Designing a minibinder against a cyanobacterial HNH endonuclease

The target is an HNH endonuclease from Cyanobacteriota.

Target sequence: MTDETRQEIAKILEKELSLRKVIPARRKGQGFQSFSEFKRTIGSAGTGYAWHHIVGQTTSNLQKFGAPAIHHTGNIVKLEHGKNTIHQEITNFYNSIQPDLTGSDRMTVRQWVGTQSFEEQQDFGIRVIKVIGGTV

Starting binder sequence: ESFYQKFKKMSKEDKKLILELVVRIEELAERLAKNKKMSEEEMNAYIFGPLEKKFQKLFKKYGLTKNDFEEIEEDAHNYRDYFDQ

Every structure and every effect on binding described here comes from computation, not from experiment.

The first variant is Glu71→Asp. In the starting design, our initial template, the binder's Glu71 rests against the target's Thr91 and hydrogen bonds to its Asn95. Predicted affinity falls sharply, and the binder can no longer be placed with confidence. Aspartate keeps the charge but is one methylene shorter, so reach probably matters here.

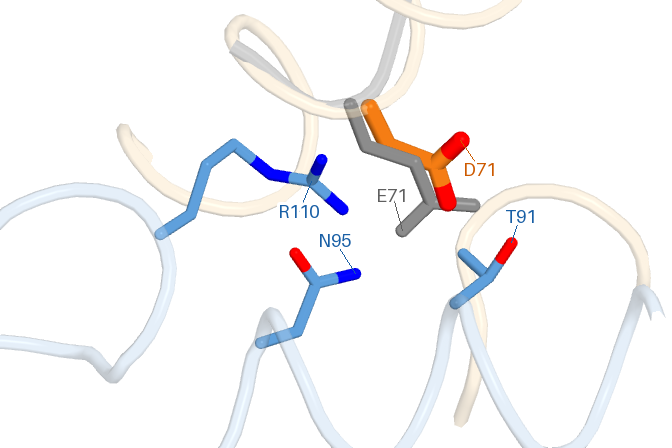
Glu71→Asp near Thr91, Asn95 and Arg110, with the old side chain in gray, the new one in orange and target residues in blue. Each close-up shows one of several predicted models, with close polar atoms joined by dashes; the discussion ignores those that don't recur across predictions.

Gln5→Glu alters a position in the binder's first helix that has no stable contact with the target. Predicted affinity is essentially unchanged. The glutamate makes no lasting contact either, which may be why the added charge is tolerated.

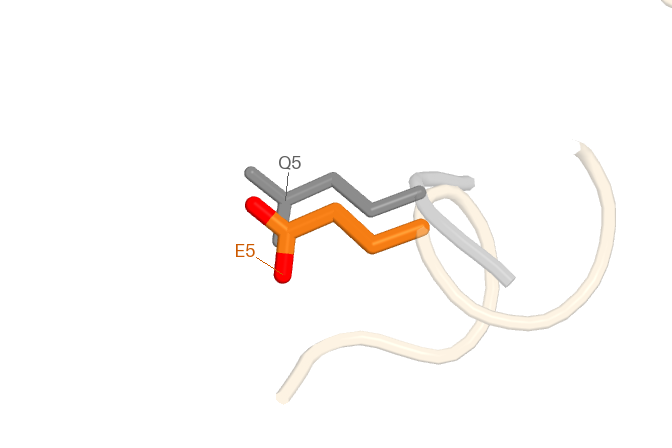
Gln5→Glu, with no target residue close enough to be drawn.

Glu70→Leu + Asp75→Leu removes acidic side chains from the binder's fifth helix. Glu70 lies against the target's Gln111 and hydrogen bonds to it, while Asp75 only grazes its Gln57 and His87. This variant is predicted to bind more weakly. Leu70 meets the target's Thr58, Arg110 and Gln111, but Leu75 finds no steady partner. The binder's Asn67 shifts from Gln111 to Asn95 and Thr108, its Leu32 leaves Thr59, and its Glu71 leaves Thr91. We cannot assign the loss to either substitution alone.

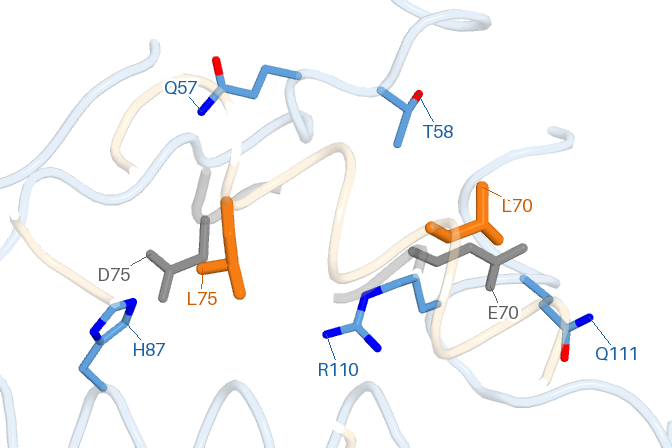
Glu70→Leu + Asp75→Leu, with the target's Gln57, Thr58, His87, Arg110 and Gln111.

Ser2→Lys replaces a loop residue near the binder's amino terminus that hydrogen bonds to the target's Gln88. The result is a large fall in predicted affinity, with no reliable model of the complex. A long, charged lysine may fit poorly where a small hydroxyl sits close to the target.

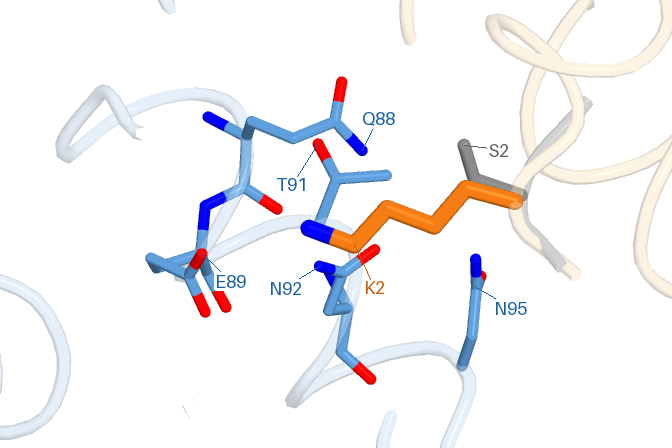
Ser2→Lys laid onto the template's pose, with the target's Gln88, Glu89, Thr91, Asn92 and Asn95.

In Ala33→Asn + Glu71→Val, the binder's alanine only brushes the target's Gln33 and Ala67, and the glutamate is again the partner of Thr91 and Asn95. The pair is predicted to bind far more weakly, and its placement is uncertain. Valine's side chain cannot hydrogen bond to Asn95, which fits the earlier aspartate result, but Asn33 may also contribute.

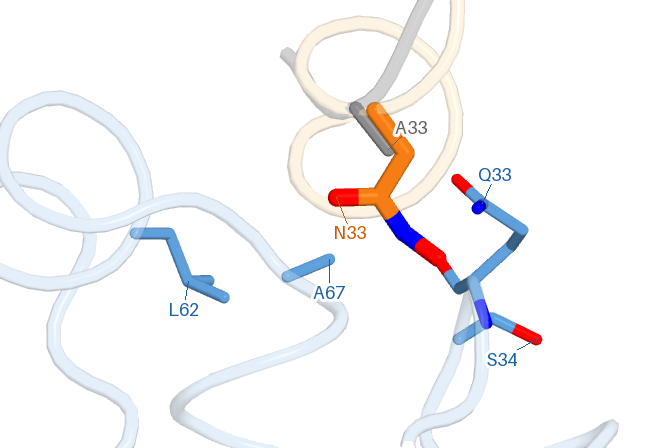
Ala33→Asn, with the target's Gln33, Ser34, Leu62 and Ala67.

Ala29→Val enlarges a residue in the binder's second helix that just reaches the target's Leu62. Predicted affinity falls. Valine does settle against Leu62, so a new hydrophobic contact is not automatically a gain. Its branched side chain may crowd the site, and it also favors a helix less than alanine does.

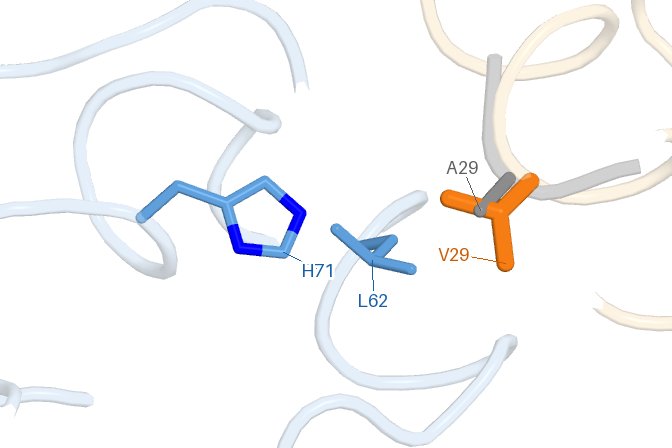
Ala29→Val, with the target's Leu62 and His71.

Next comes His77→Phe. The binder's histidine leans on the target's Phe35 and hydrogen bonds to Gln57 and to the backbone of Trp51. Modelled binding becomes much weaker. Phenylalanine keeps the Phe35 contact but has no ring nitrogens, and the hydrogen bonds disappear. The site seems to need a ring that is also polar.

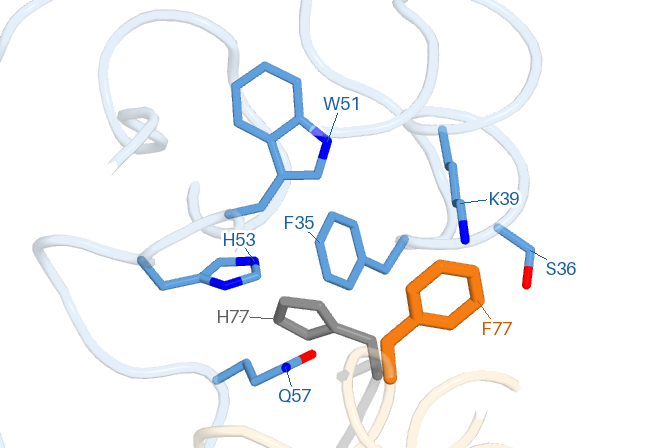
His77→Phe, with the target's Phe35, Ser36, Lys39, Trp51, His53 and Gln57.

Tyr82→Ser removes an aromatic ring that lies against the target's His81. Predicted affinity drops steeply, and no dependable binding arrangement emerges. Serine retains a hydroxyl but is presumably too small to cover the histidine.

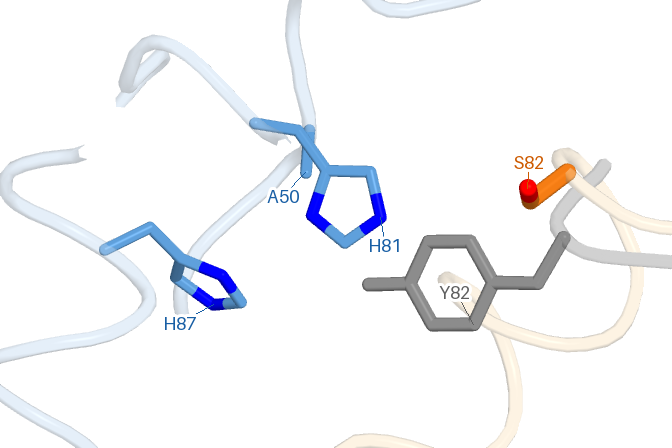
Tyr82→Ser, with the target's Ala50, His81 and His87.

Asn78→His changes a binder side chain that hydrogen bonds to the backbone of the target's Trp51. The variant is predicted to bind much more weakly and has no trustworthy pose. Histidine can also form hydrogen bonds, so the difficulty may be fitting its larger, rigid ring beside the target's strand.

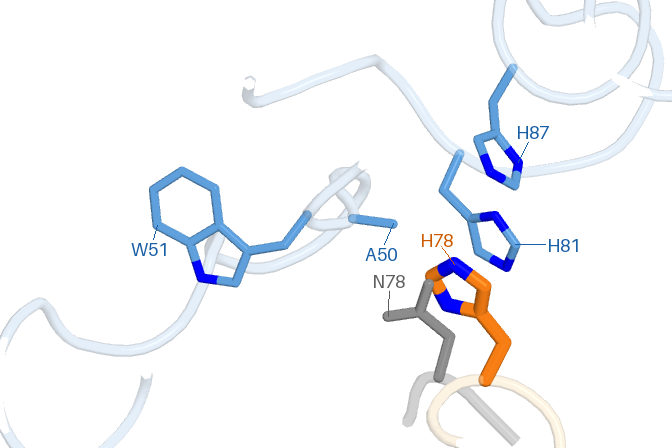
Asn78→His, with the target's Ala50, Trp51, His81 and His87.

Leu32→Met exchanges one hydrophobic residue for another where the binder's second helix meets the target's Thr59 and Gln63. Predicted affinity falls a long way. Methionine keeps those contacts and adds Leu62, while the binder's Leu28 loses touch with Thr59. The longer chain may push its neighbor away, though the contacts hardly explain so large a loss.

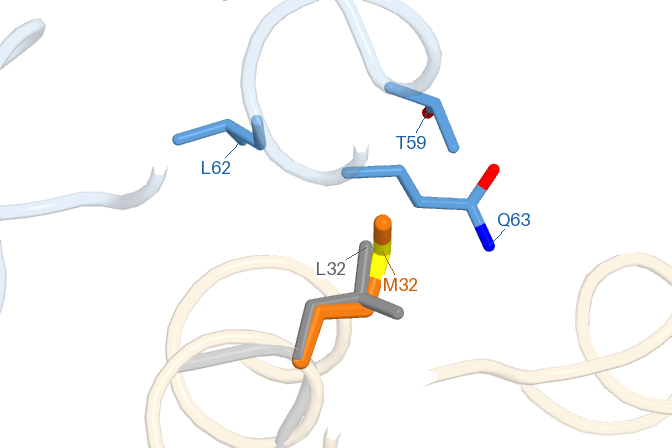
Leu32→Met, with the target's Thr59, Leu62 and Gln63.

Glu74→Asn + His77→Asn alters well-connected residues of the fifth helix. Glu74 forms a salt bridge with the target's Arg110, lies along Gly56 and Thr58, and shares a backbone hydrogen bond with Gln57; His77 engages Phe35, Trp51 and Gln57. Far weaker binding is predicted, and the model cannot settle on a placement. Short, neutral asparagines supply neither the charge nor the ring, and either loss could be responsible.

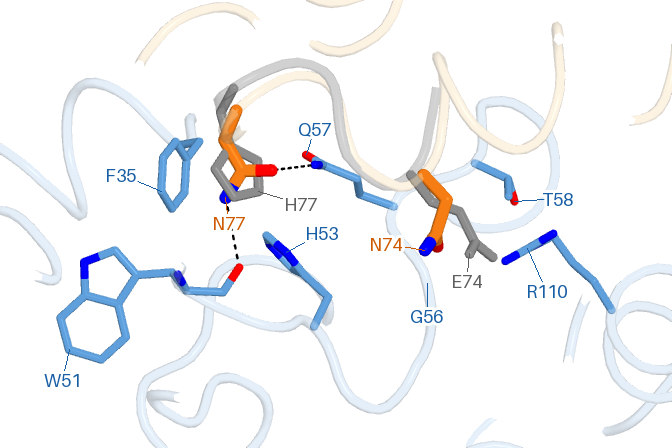
Glu74→Asn + His77→Asn, with the target's Phe35, Trp51, His53, Gly56, Gln57, Thr58 and Arg110.

Lys8→Leu concerns a residue of the binder's first helix with no persistent target contact. This variant is predicted to bind more tightly and becomes the template. Leucine does not engage the target either, and the binder's Met43 actually loses contact with Gln63. The contacts do not explain the gain, although leucine might steady the binder's own fold.

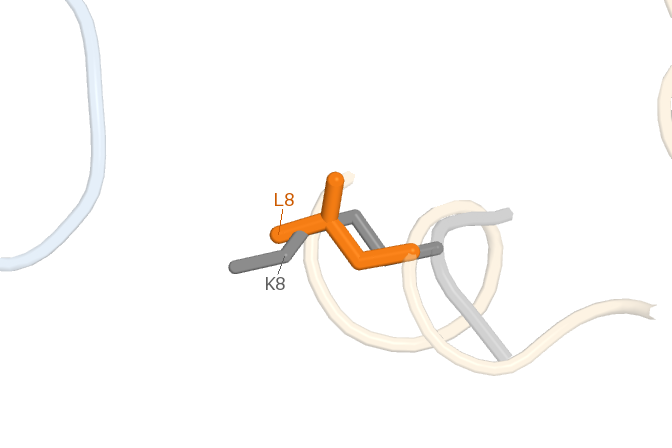
Lys8→Leu, with no target residue near enough to be shown.

Leu32→Ile returns to the binder residue that rests on the target's Thr59 and Gln63. Predicted affinity stays about level, so the template keeps leucine. Like methionine, isoleucine also reaches Leu62, but Leu28 now stays on Thr59. A compact, branched side chain appears to suit this position better than a long one.

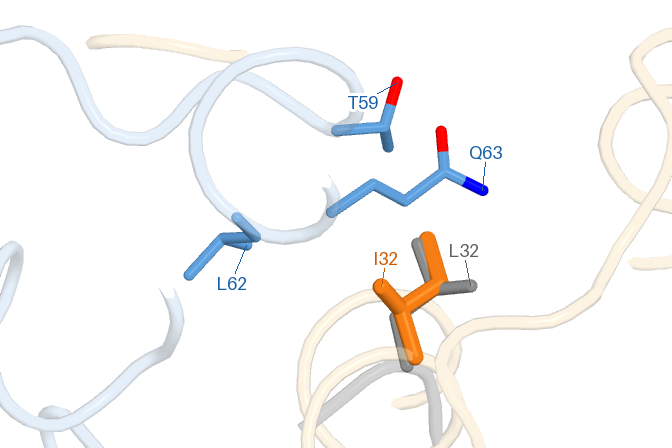
Leu32→Ile, with the target's Thr59, Leu62 and Gln63.

In Glu30→Lys + Glu70→Leu, Glu30 only skims the target's Ser34 and Ser36, while Glu70 contacts and hydrogen bonds to its Gln111. Predicted affinity rises, and both substitutions enter the template. Lys30 has no steady partner, and Leu70 lies against Arg110 and Gln111, whose methylene groups can accommodate a nonpolar neighbor. The binder's Asn67 again trades Gln111 for Asn95 and Thr108, its Met43 moves from Thr59 to Gln63, and its Ser2 loses the bond to Gln88. Leu70 also appeared in a variant predicted to bind more weakly, with a different companion and template, so neither substitution can claim the credit alone.

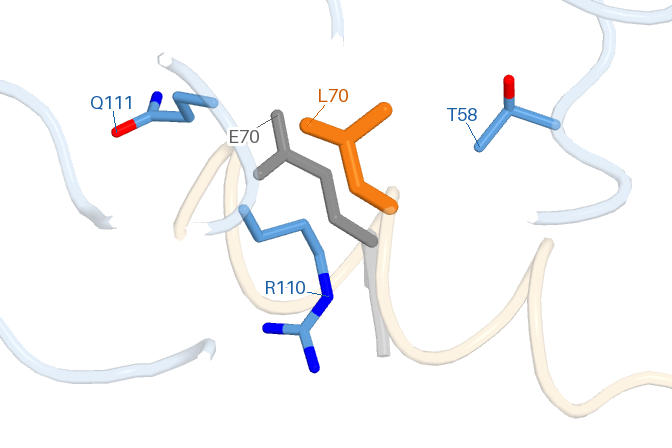
Glu70→Leu, with the target's Thr58, Arg110 and Gln111.

Lys66→His changes a binder residue in marginal contact with the target's Gln111. There is no appreciable change in predicted affinity, and the template keeps lysine. Histidine's contact is just as faint, suggesting that this position contributes little.

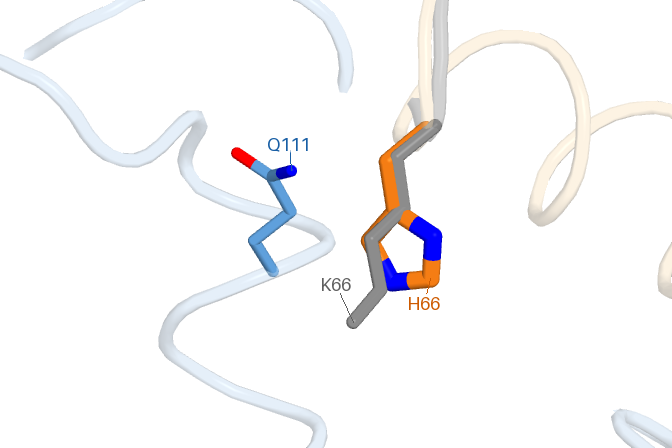
Lys66→His, with the target's Gln111.

Now consider Asn67→Glu + Glu73→Asn. In the current template, Asn67 sits against the target's Thr108 and hydrogen bonds to it, Asn95 and Arg110. Glu73 lies over the target's Thr58 and Thr59 and hydrogen bonds to the latter. Predicted affinity plunges, leaving the binder's position unresolved. Glutamate lacks the amide donor of Asn67, and asparagine may fall short of Thr59, but these effects cannot be separated.

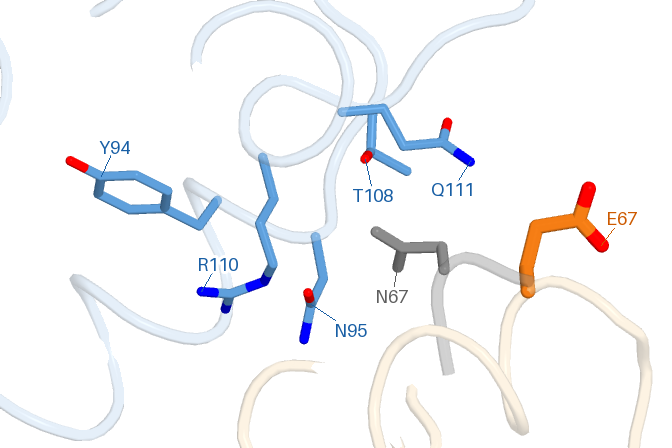
Asn67→Glu, with the target's Tyr94, Asn95, Thr108, Arg110 and Gln111.

Asn78→Val revisits a binder residue that, in this template, no longer bonds to the Trp51 backbone and only lightly touches the target's Ala50, Trp51 and His81. The variant is predicted to bind more tightly and is adopted as the template. Valine nestles against His81, the binder's Tyr4 regains contact with that same ring, and Ser2 bonds to Gln88 again. With the hydrogen bond already gone, a small nonpolar group probably costs little and fits better. Histidine, tried on the starting design, was both bulkier and polar.

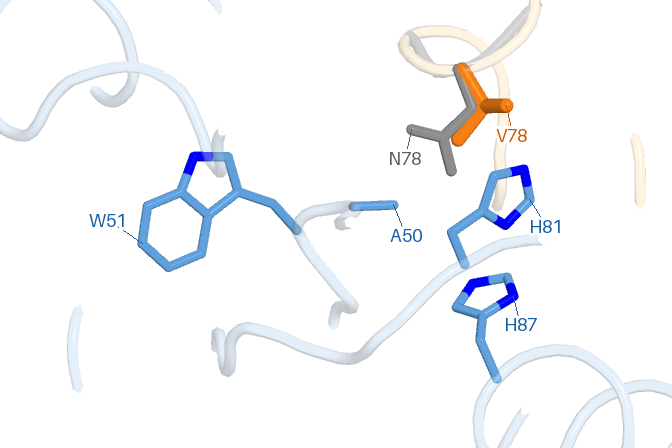
Asn78→Val, with the target's Ala50, Trp51, His81 and His87.

Lys36→Pro alters a binder loop residue at the fringe of the target's Gln63. Predicted affinity holds roughly steady, and the substitution is not carried forward. The proline's backbone hydrogen bonds to Gln63, so the loop seems to tolerate the ring, but the extra bond brings no evident benefit.

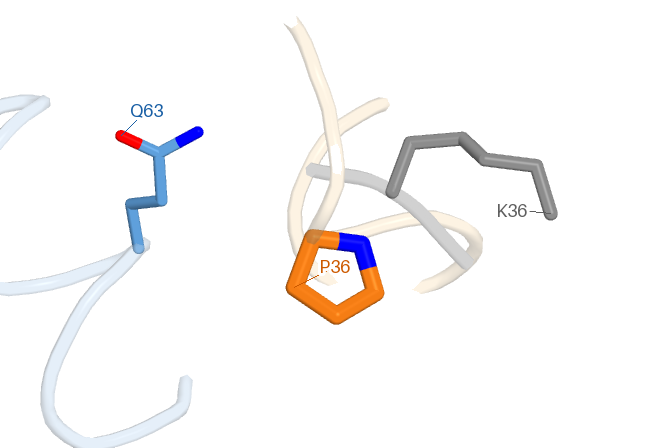
Lys36→Pro, with the target's Gln63.

The best design overall carries Lys8→Leu + Glu30→Lys + Glu70→Leu + Asn78→Val. It is predicted to bind far more tightly than the starting design, and its interface is modelled with confidence.

Final binder sequence: ESFYQKFLKMSKEDKKLILELVVRIEELAKRLAKNKKMSEEEMNAYIFGPLEKKFQKLFKKYGLTKNDFLEIEEDAHVYRDYFDQ

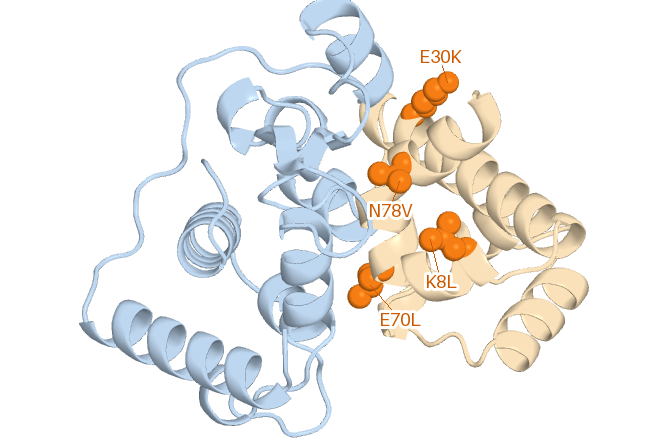
The final complex, with the target in pale blue, the binder in pale orange and the side chains that differ from the start as orange spheres.

What does this target want from a binder? The predictions favor a fifth helix with precisely fitted polar side chains: a full-length glutamate at 71 for the target's Asn95, and histidine at 77 for its Phe35, Trp51 and Gln57. They also support keeping Asn67 for Asn95, Thr108 and Arg110, Glu73 for Thr59 and Glu74 for Arg110, although these were changed only in pairs. The binder's Asp81 forms a salt bridge with the target's Lys39 in the final model, but was never varied.

Around this polar center, the predictions favor modest nonpolar side chains on the binder: valine at 78 against the target's His81, leucine or isoleucine at 32 against Thr59 and Gln63, and, in the company of Lys30, leucine at 70 against Arg110. Ser2 and Ala29 are best left small, Tyr82 is worth keeping even though its His81 contact does not persist in the final model, and leucine at 8 helps without a steady target contact. The changes to avoid are shortening Glu71, stripping the polarity from His77, and placing longer or bulkier side chains such as Lys2, Val29, Met32 or His78 against the target.